User: The target is a putative restriction endonuclease domain-containing protein from Oscillatoriales: MSLHFARLKTIEKRQQYEQRGIREYWIVDPQARVVMLMVLVNGSYQATEFTGNQQIISRTFPELKLTAEQVLEAA
The starting nanobody is: QVQLVESGGGLVQAGGSLRLSCAASGYTSDRIISGWFRQAPGKEREGVAAMLIRNGLTLYADSVKGRFTISRDKGKNTVYLQMDSLKPEDTATYYCAAMMFTEYALAEPQWGQGTQVTVSS

In silico complex, binder last:
Amino acid sequence: MSLHFARLKTIEKRQQYEQRGIREYWIVDPQARVVMLMVLVNGSYQATEFTGNQQIISRTFPELKLTAEQVLEAA
Amino acid sequence: QVQLVESGGGLVQAGGSLRLSCAASGYTSDRIISGWFRQAPGKEREGVAAMLIRNGLTLYADSVKGRFTISRDKGKNTVYLQMDSLKPEDTATYYCAAMMFTEYALAEPQWGQGTQVTVSS
């Protein structure tokens, strides 16, 4: 599954999540080695990308000292 | 939809111990992370402990290392937080949480309602 296909799939799901008011969801892509946090801000999602040893910054899970690599290896 | 229910909170003297449980009801396949968070009055919520489900890696806040232990009950989808050597500053509402795949590449958080832990001096 390519990153492009996964991003297209999540664009469709984004509209459903927006209607449900989901404040945060993650896109975890082991092929691209990326964890993207999608945070609902003022009615639209803002994306933050984490890779490698970057610590994931989550408003839902504050001070969770996880790196993107750790999440990807466990996925 | 998964529902998480915490139990095991209560009042305890400083230096004492409590064990919190987080039972998952409903379908719980594809958990990535299970964790415990706490929030004291007037403070922001903070992470306490987390476990990466597939490989068993555990993580702890510096303030609880050596005193708290996260564990799980194999096959029952229950996660525990053993809290030893409790201090008054551990007083908070404790929440369990999970990060779960719902579809390929997409993960959503689930939260419990919280259980109160009060540590008296």
Where do they meet?

Expert: Binder CDR3 pairs backbones with the target strand carrying W26 and V28, beside the helix carrying target K13 and Y17. CDR2 rests on target L66, Q70 and A74, and the framework covers the target's T60–L64 loop. Structures and outcomes here are all computed, and none is measured. Numbering is sequential along each chain, and residues are the binder's unless marked as the target's.

User: Are I32Q, R54I and L106Y together likely to hurt the interaction?

Expert: Yes, they likely hurt it. Y106 keeps leucine's contacts and adds a hydrogen bond to target T10's backbone. However, I54 loses arginine's bond to target A75's backbone, Q32 makes no lasting contact, and E103 loses its salt bridge to target K13. No single swap can be blamed.

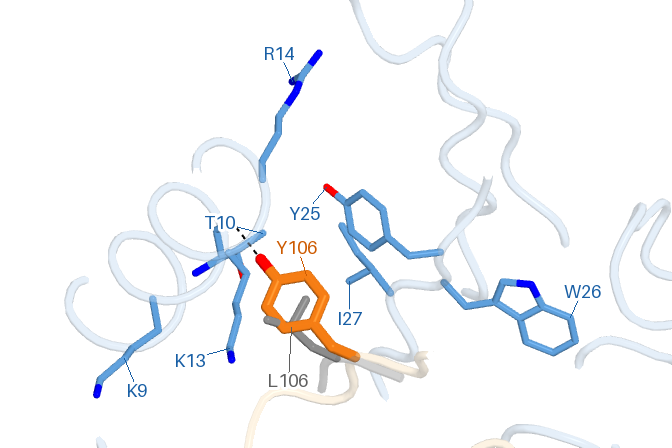
L106Y near target K13, Y25 and I27, with the old side chain gray, the new one orange and target residues blue. In every panel, a dashed line is a polar contact in that particular model; the description keeps to bonds found in a majority of the models.

User: Could L106I weaken the interaction?

Expert: Unlikely; it is predicted to strengthen it, making this mutant the current lead. Leucine lies against target K13, Y25 and I27, whereas isoleucine meets K13 and Y17. Branching nearer the backbone may suit the helix face better.

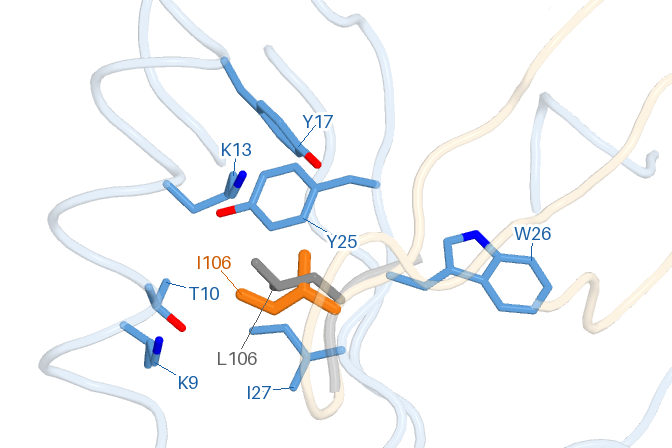
L106I among target K13, Y17, Y25 and I27.

User: Is the N55Q mutant predicted to be the better binder?

Expert: No, predicted worse. In CDR2, asparagine grazes target A74, and the longer glutamine only skims target Q70, E73 and A74. Meanwhile L52 loses target A74, so the extra length may unsettle the loop.

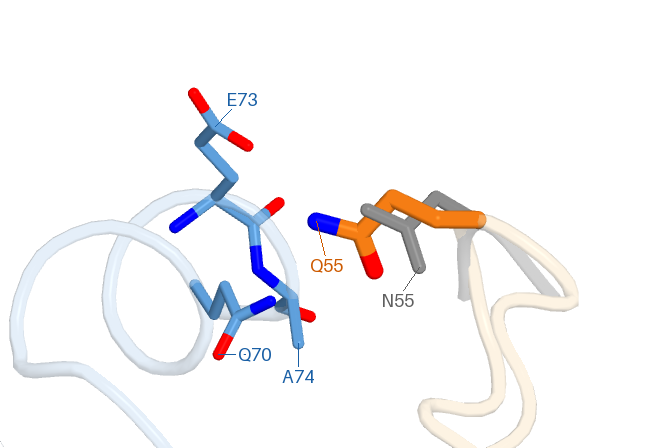
N55Q beside target Q70, E73 and A74.

User: How does L52R change predicted affinity?

Expert: It probably lowers it sharply. Leucine nestles against target L66, Q70 and A74, but with arginine the complex cannot be modelled reliably. A long, charged side chain plausibly fits poorly on this largely nonpolar patch.

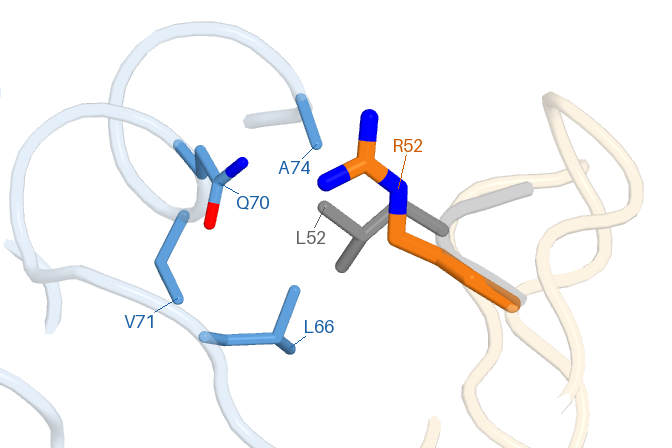
L52R with target L66, Q70, V71 and A74.

User: Is it true that I32L, A105Y and E108T would leave predicted binding unaffected?

Expert: No, it is expected to rise, and this becomes the current lead. In CDR1, L32 settles onto target V71, which isoleucine only brushes. Y105 keeps the backbone bond to target V28 and adds packing against target L3, V28 and P30. T108 still touches target Y17 but gives up glutamate's hydrogen bond there and its salt bridge to target R20. Added nonpolar contact may outweigh those losses, though the swaps share the credit.

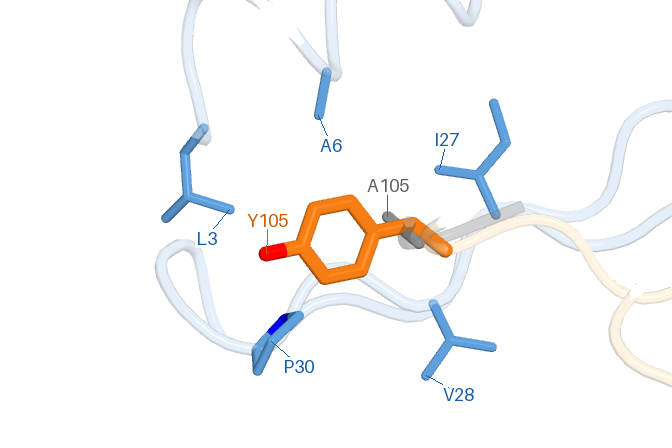
A105Y near target L3, V28 and P30.

User: Does P109A weaken the modelled interaction?

Expert: No, it is essentially unaffected. Proline's contact with target T60, at the end of CDR3, disappears with alanine, suggesting it contributes little. The current lead stays.

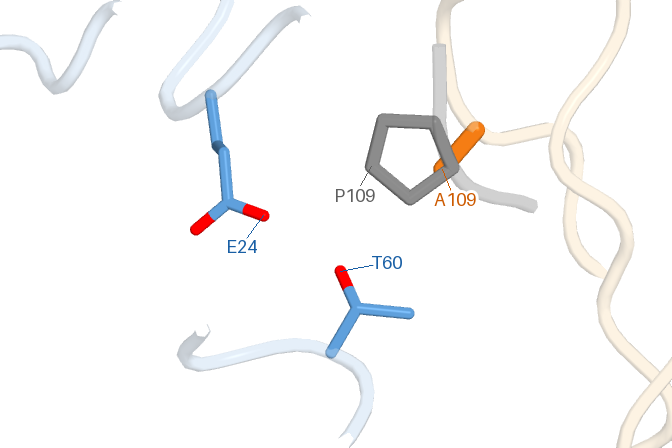
P109A near target E24 and T60.

User: Is T102D likely to hurt the interaction?

Expert: No, it probably stays the same, and the swap is not kept. Aspartate retains threonine's hydrogen bond to target Y17 and adds a salt bridge to target K13, while F101 loses target V28. Gain and loss may cancel.

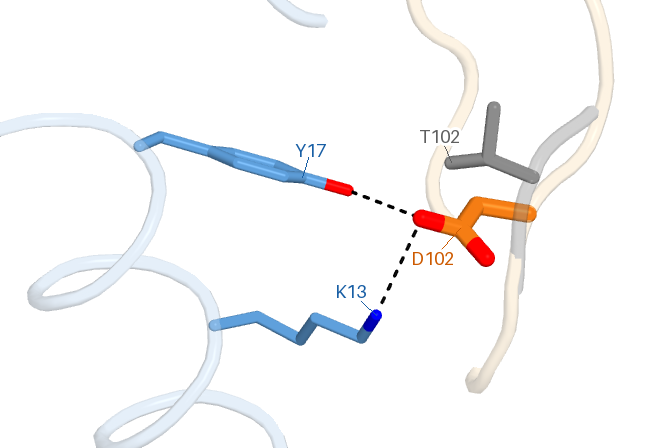
T102D beside target K13 and Y17.

User: Could M99L, Y104D and P109A weaken the interaction?

Expert: Unlikely; predicted binding stays similar, so the current lead holds. Like methionine, L99 covers target W26 and F61. D104 replaces a tyrosine with no stable contact and merely grazes target M1. A109 loosens its touch on target T60, and L32 leaves target V71.

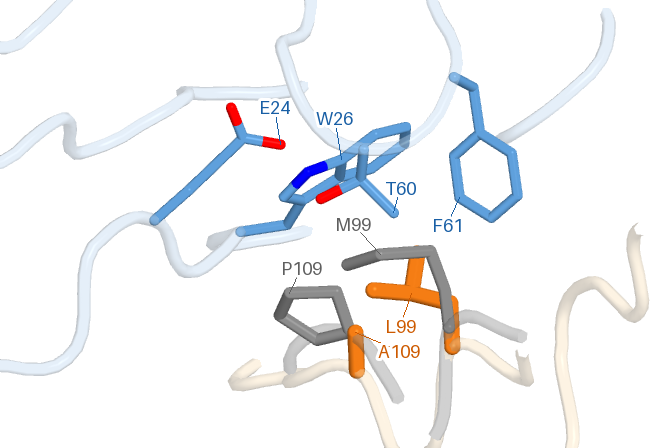
M99L and P109A near target W26, T60 and F61.

User: Is the mutant with L32Y, L52F and A97W predicted to bind better?

Expert: No, predicted far worse. F52 and W97 reach the same target residues as their smaller predecessors, and Y32 loses target V71. Despite some gains nearby, I33 comes off target W26 and F61, and F37 off target P62. Three larger rings may crowd the hydrophobic center apart.

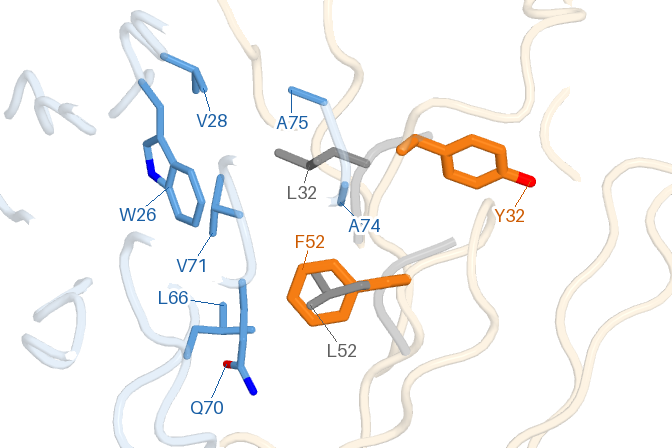
L52F and L32Y near target L66, Q70, V71 and A74.

User: How do F101L, T102D and Y104D change predicted affinity?

Expert: They probably raise it, giving a new current lead. L101 touches target A75 as well as V28. D102 trades the hydrogen bond to target Y17 for a salt bridge to target K13, and the previously idle position 104 pairs with target K9 and K13, while E103 releases K13. Acids complement these lysines, but neither aspartate improved its earlier mutant, so the benefit may depend on the combination.

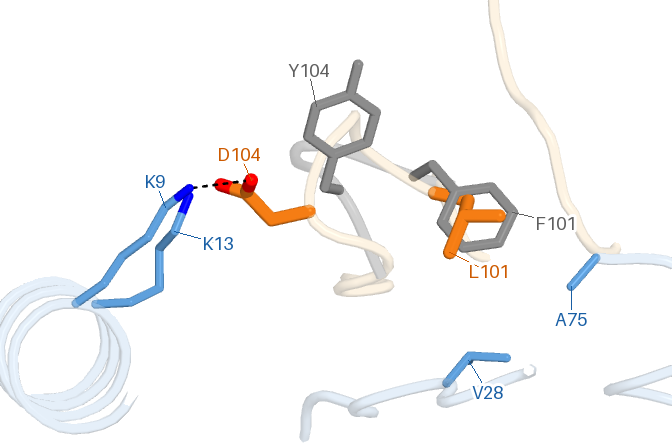
F101L and Y104D with target K9, K13, V28 and A75.

User: Would R31I, M99L and Y105G leave predicted binding unaffected?

Expert: No, it is expected to drop. Neither residue at 31 engages the target. L99 misses target T60, which methionine now reaches, and G105 keeps the backbone bond to target V28 but has no ring to cover target P30. Lost packing is a plausible cause.

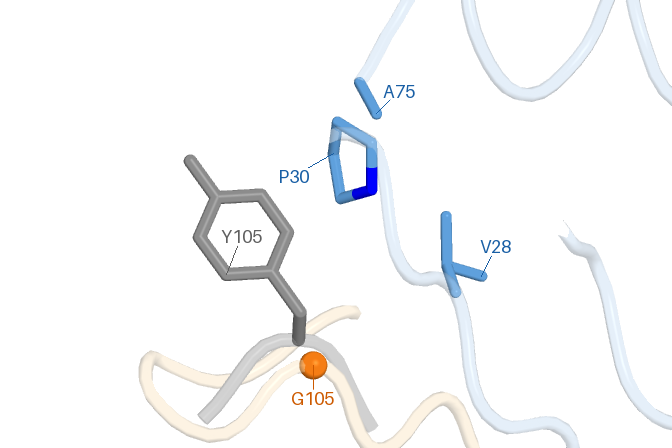
Y105G near target V28, P30 and A75.

User: Do L101H, D104Q and I106L weaken the modelled interaction?

Expert: Yes, they weaken it. The more polar H101 leaves target V28 and A75, and neutral Q104 loses both lysine salt bridges. L106 adds target I27 to its contacts, but reverses a swap that was favorable alone. All three may contribute.

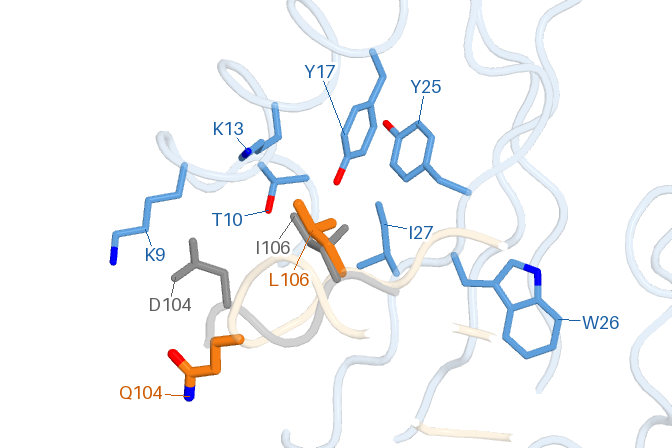
I106L and D104Q near target K9, K13, Y17 and I27.

User: Are M99L, T108H and P109V likely to hurt the interaction?

Expert: Yes, likely by a lot. L99 again misses target T60, though V109 now rests on it, and H108 replaces packing on target Y17 with a hydrogen bond. F37 loses target P62, and D104 its bridge to target K13. Since M99L appeared in a neutral mutant, bulk at 108 and 109 may be shifting CDR3.

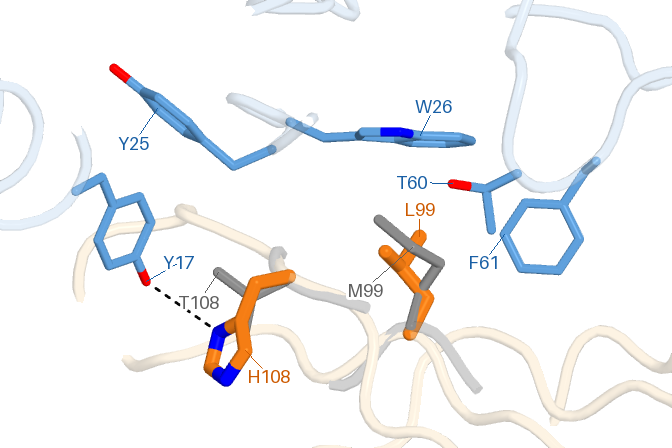
M99L and T108H near target Y17, W26, T60 and F61.

User: Could M100L weaken the interaction?

Expert: Unlikely; the prediction stays similar. Although this position is in CDR3, neither side chain makes lasting contact with the target. M100 stays.

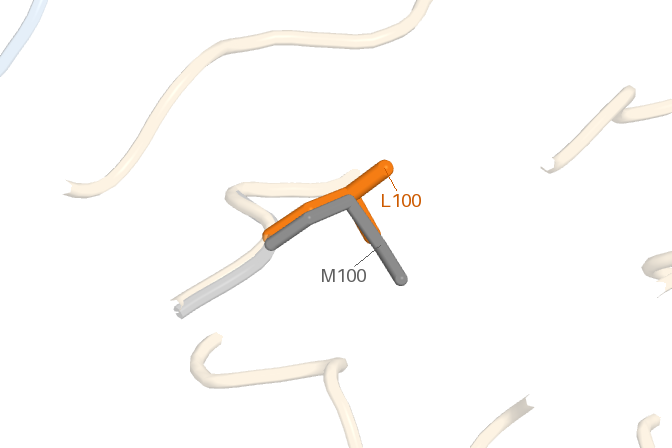
M100L, with no target residue close enough to draw.

User: Is the L101M mutant predicted to be the better binder?

Expert: No, predicted comparable, so L101 stays. Methionine covers target V28 and A75 just as leucine does, suggesting that either flexible, nonpolar side chain serves.

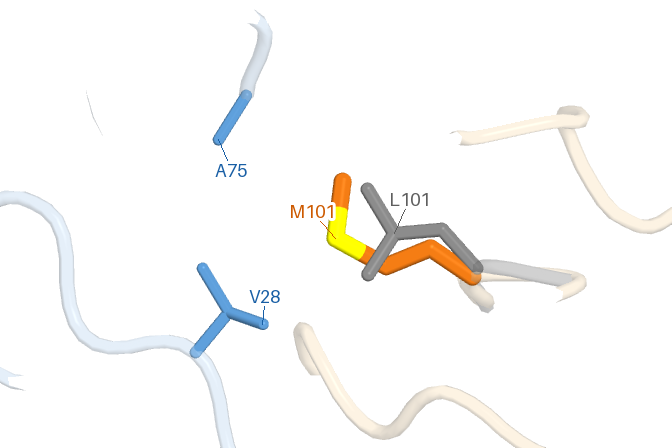
L101M beside target V28 and A75.

User: How does D102M change predicted affinity?

Expert: It probably lowers it. The salt bridge to target K13 goes, and methionine only brushes target Y17. Since threonine and aspartate performed alike earlier, this position seems to need a small polar group, charged or not.

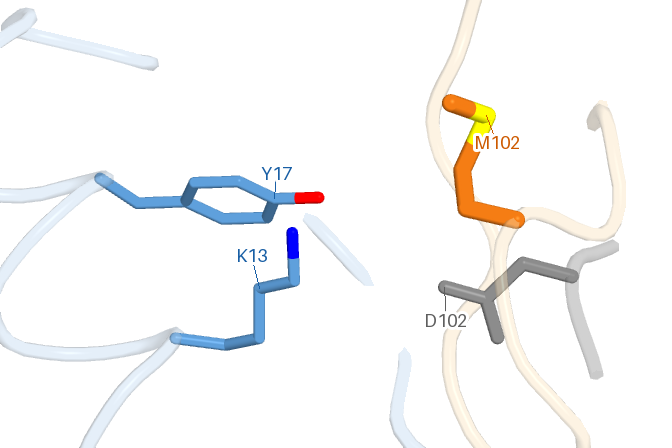
D102M beside target K13 and Y17.

User: Would A107I leave predicted binding unaffected?

Expert: No, it is expected to drop. Isoleucine keeps the backbone bond to target W26 and adds packing on target W26 and V28. Yet F37, R54 and M99 lose target P62, A74 and T60, respectively. Bulk at the strand pairing may prop the surfaces apart.

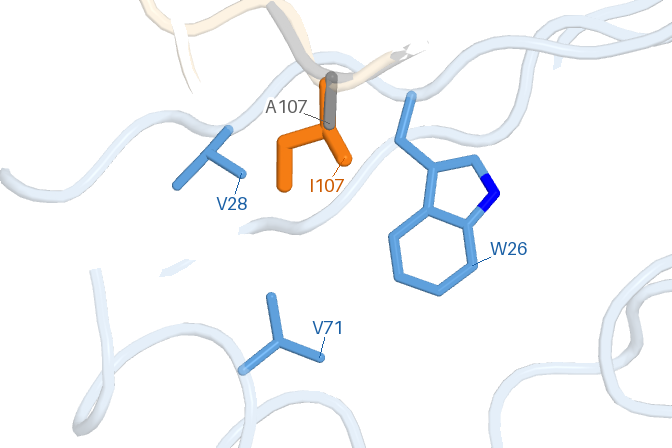
A107I near target W26, V28 and V71.

User: Which design comes out best?

Expert: The current lead, carrying I32L, F101L, T102D, Y104D, A105Y, L106I and E108T. It has a confidently modelled interface and is predicted to bind far better than the start: QVQLVESGGGLVQAGGSLRLSCAASGYTSDRLISGWFRQAPGKEREGVAAMLIRNGLTLYADSVKGRFTISRDKGKNTVYLQMDSLKPEDTATYYCAAMMLDEDYIATPQWGQGTQVTVSS

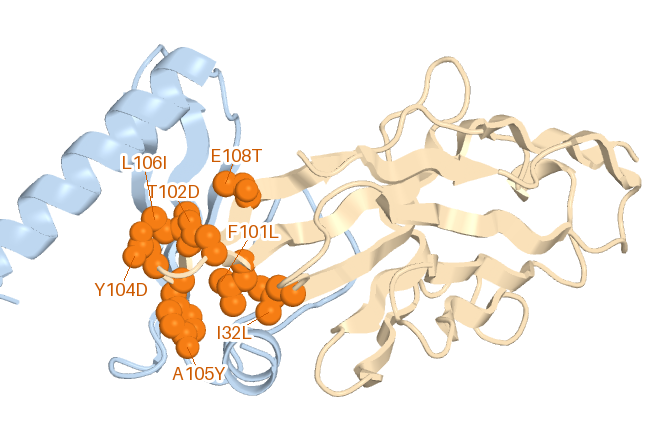
The final complex, with the target pale blue, the binder pale orange and changed side chains as orange spheres.

User: What does this target want from a binder?

Expert: The predictions favor a CDR3 that pairs through the backbones of 105 and 107 with target V28 and W26, with a small alanine at 107. Around that, they favor nonpolar packing: I33, F37 and M99 over target W26 and the T60–P62 stretch, L52 on target L66, Q70 and A74, leucine or methionine at 101, and isoleucine at 106. The target's K9 and K13 suit a small polar residue at 102 and an acid at 104. D104, L32, Y105 and T108 have support only in combinations.

The predictions argue against arginine at 52, glutamine at 55, methionine at 102 and extra bulk at 107. Less certainly, they disfavor several large rings at the center and larger residues at 108 and 109. A new contact offers little when established ones are lost elsewhere.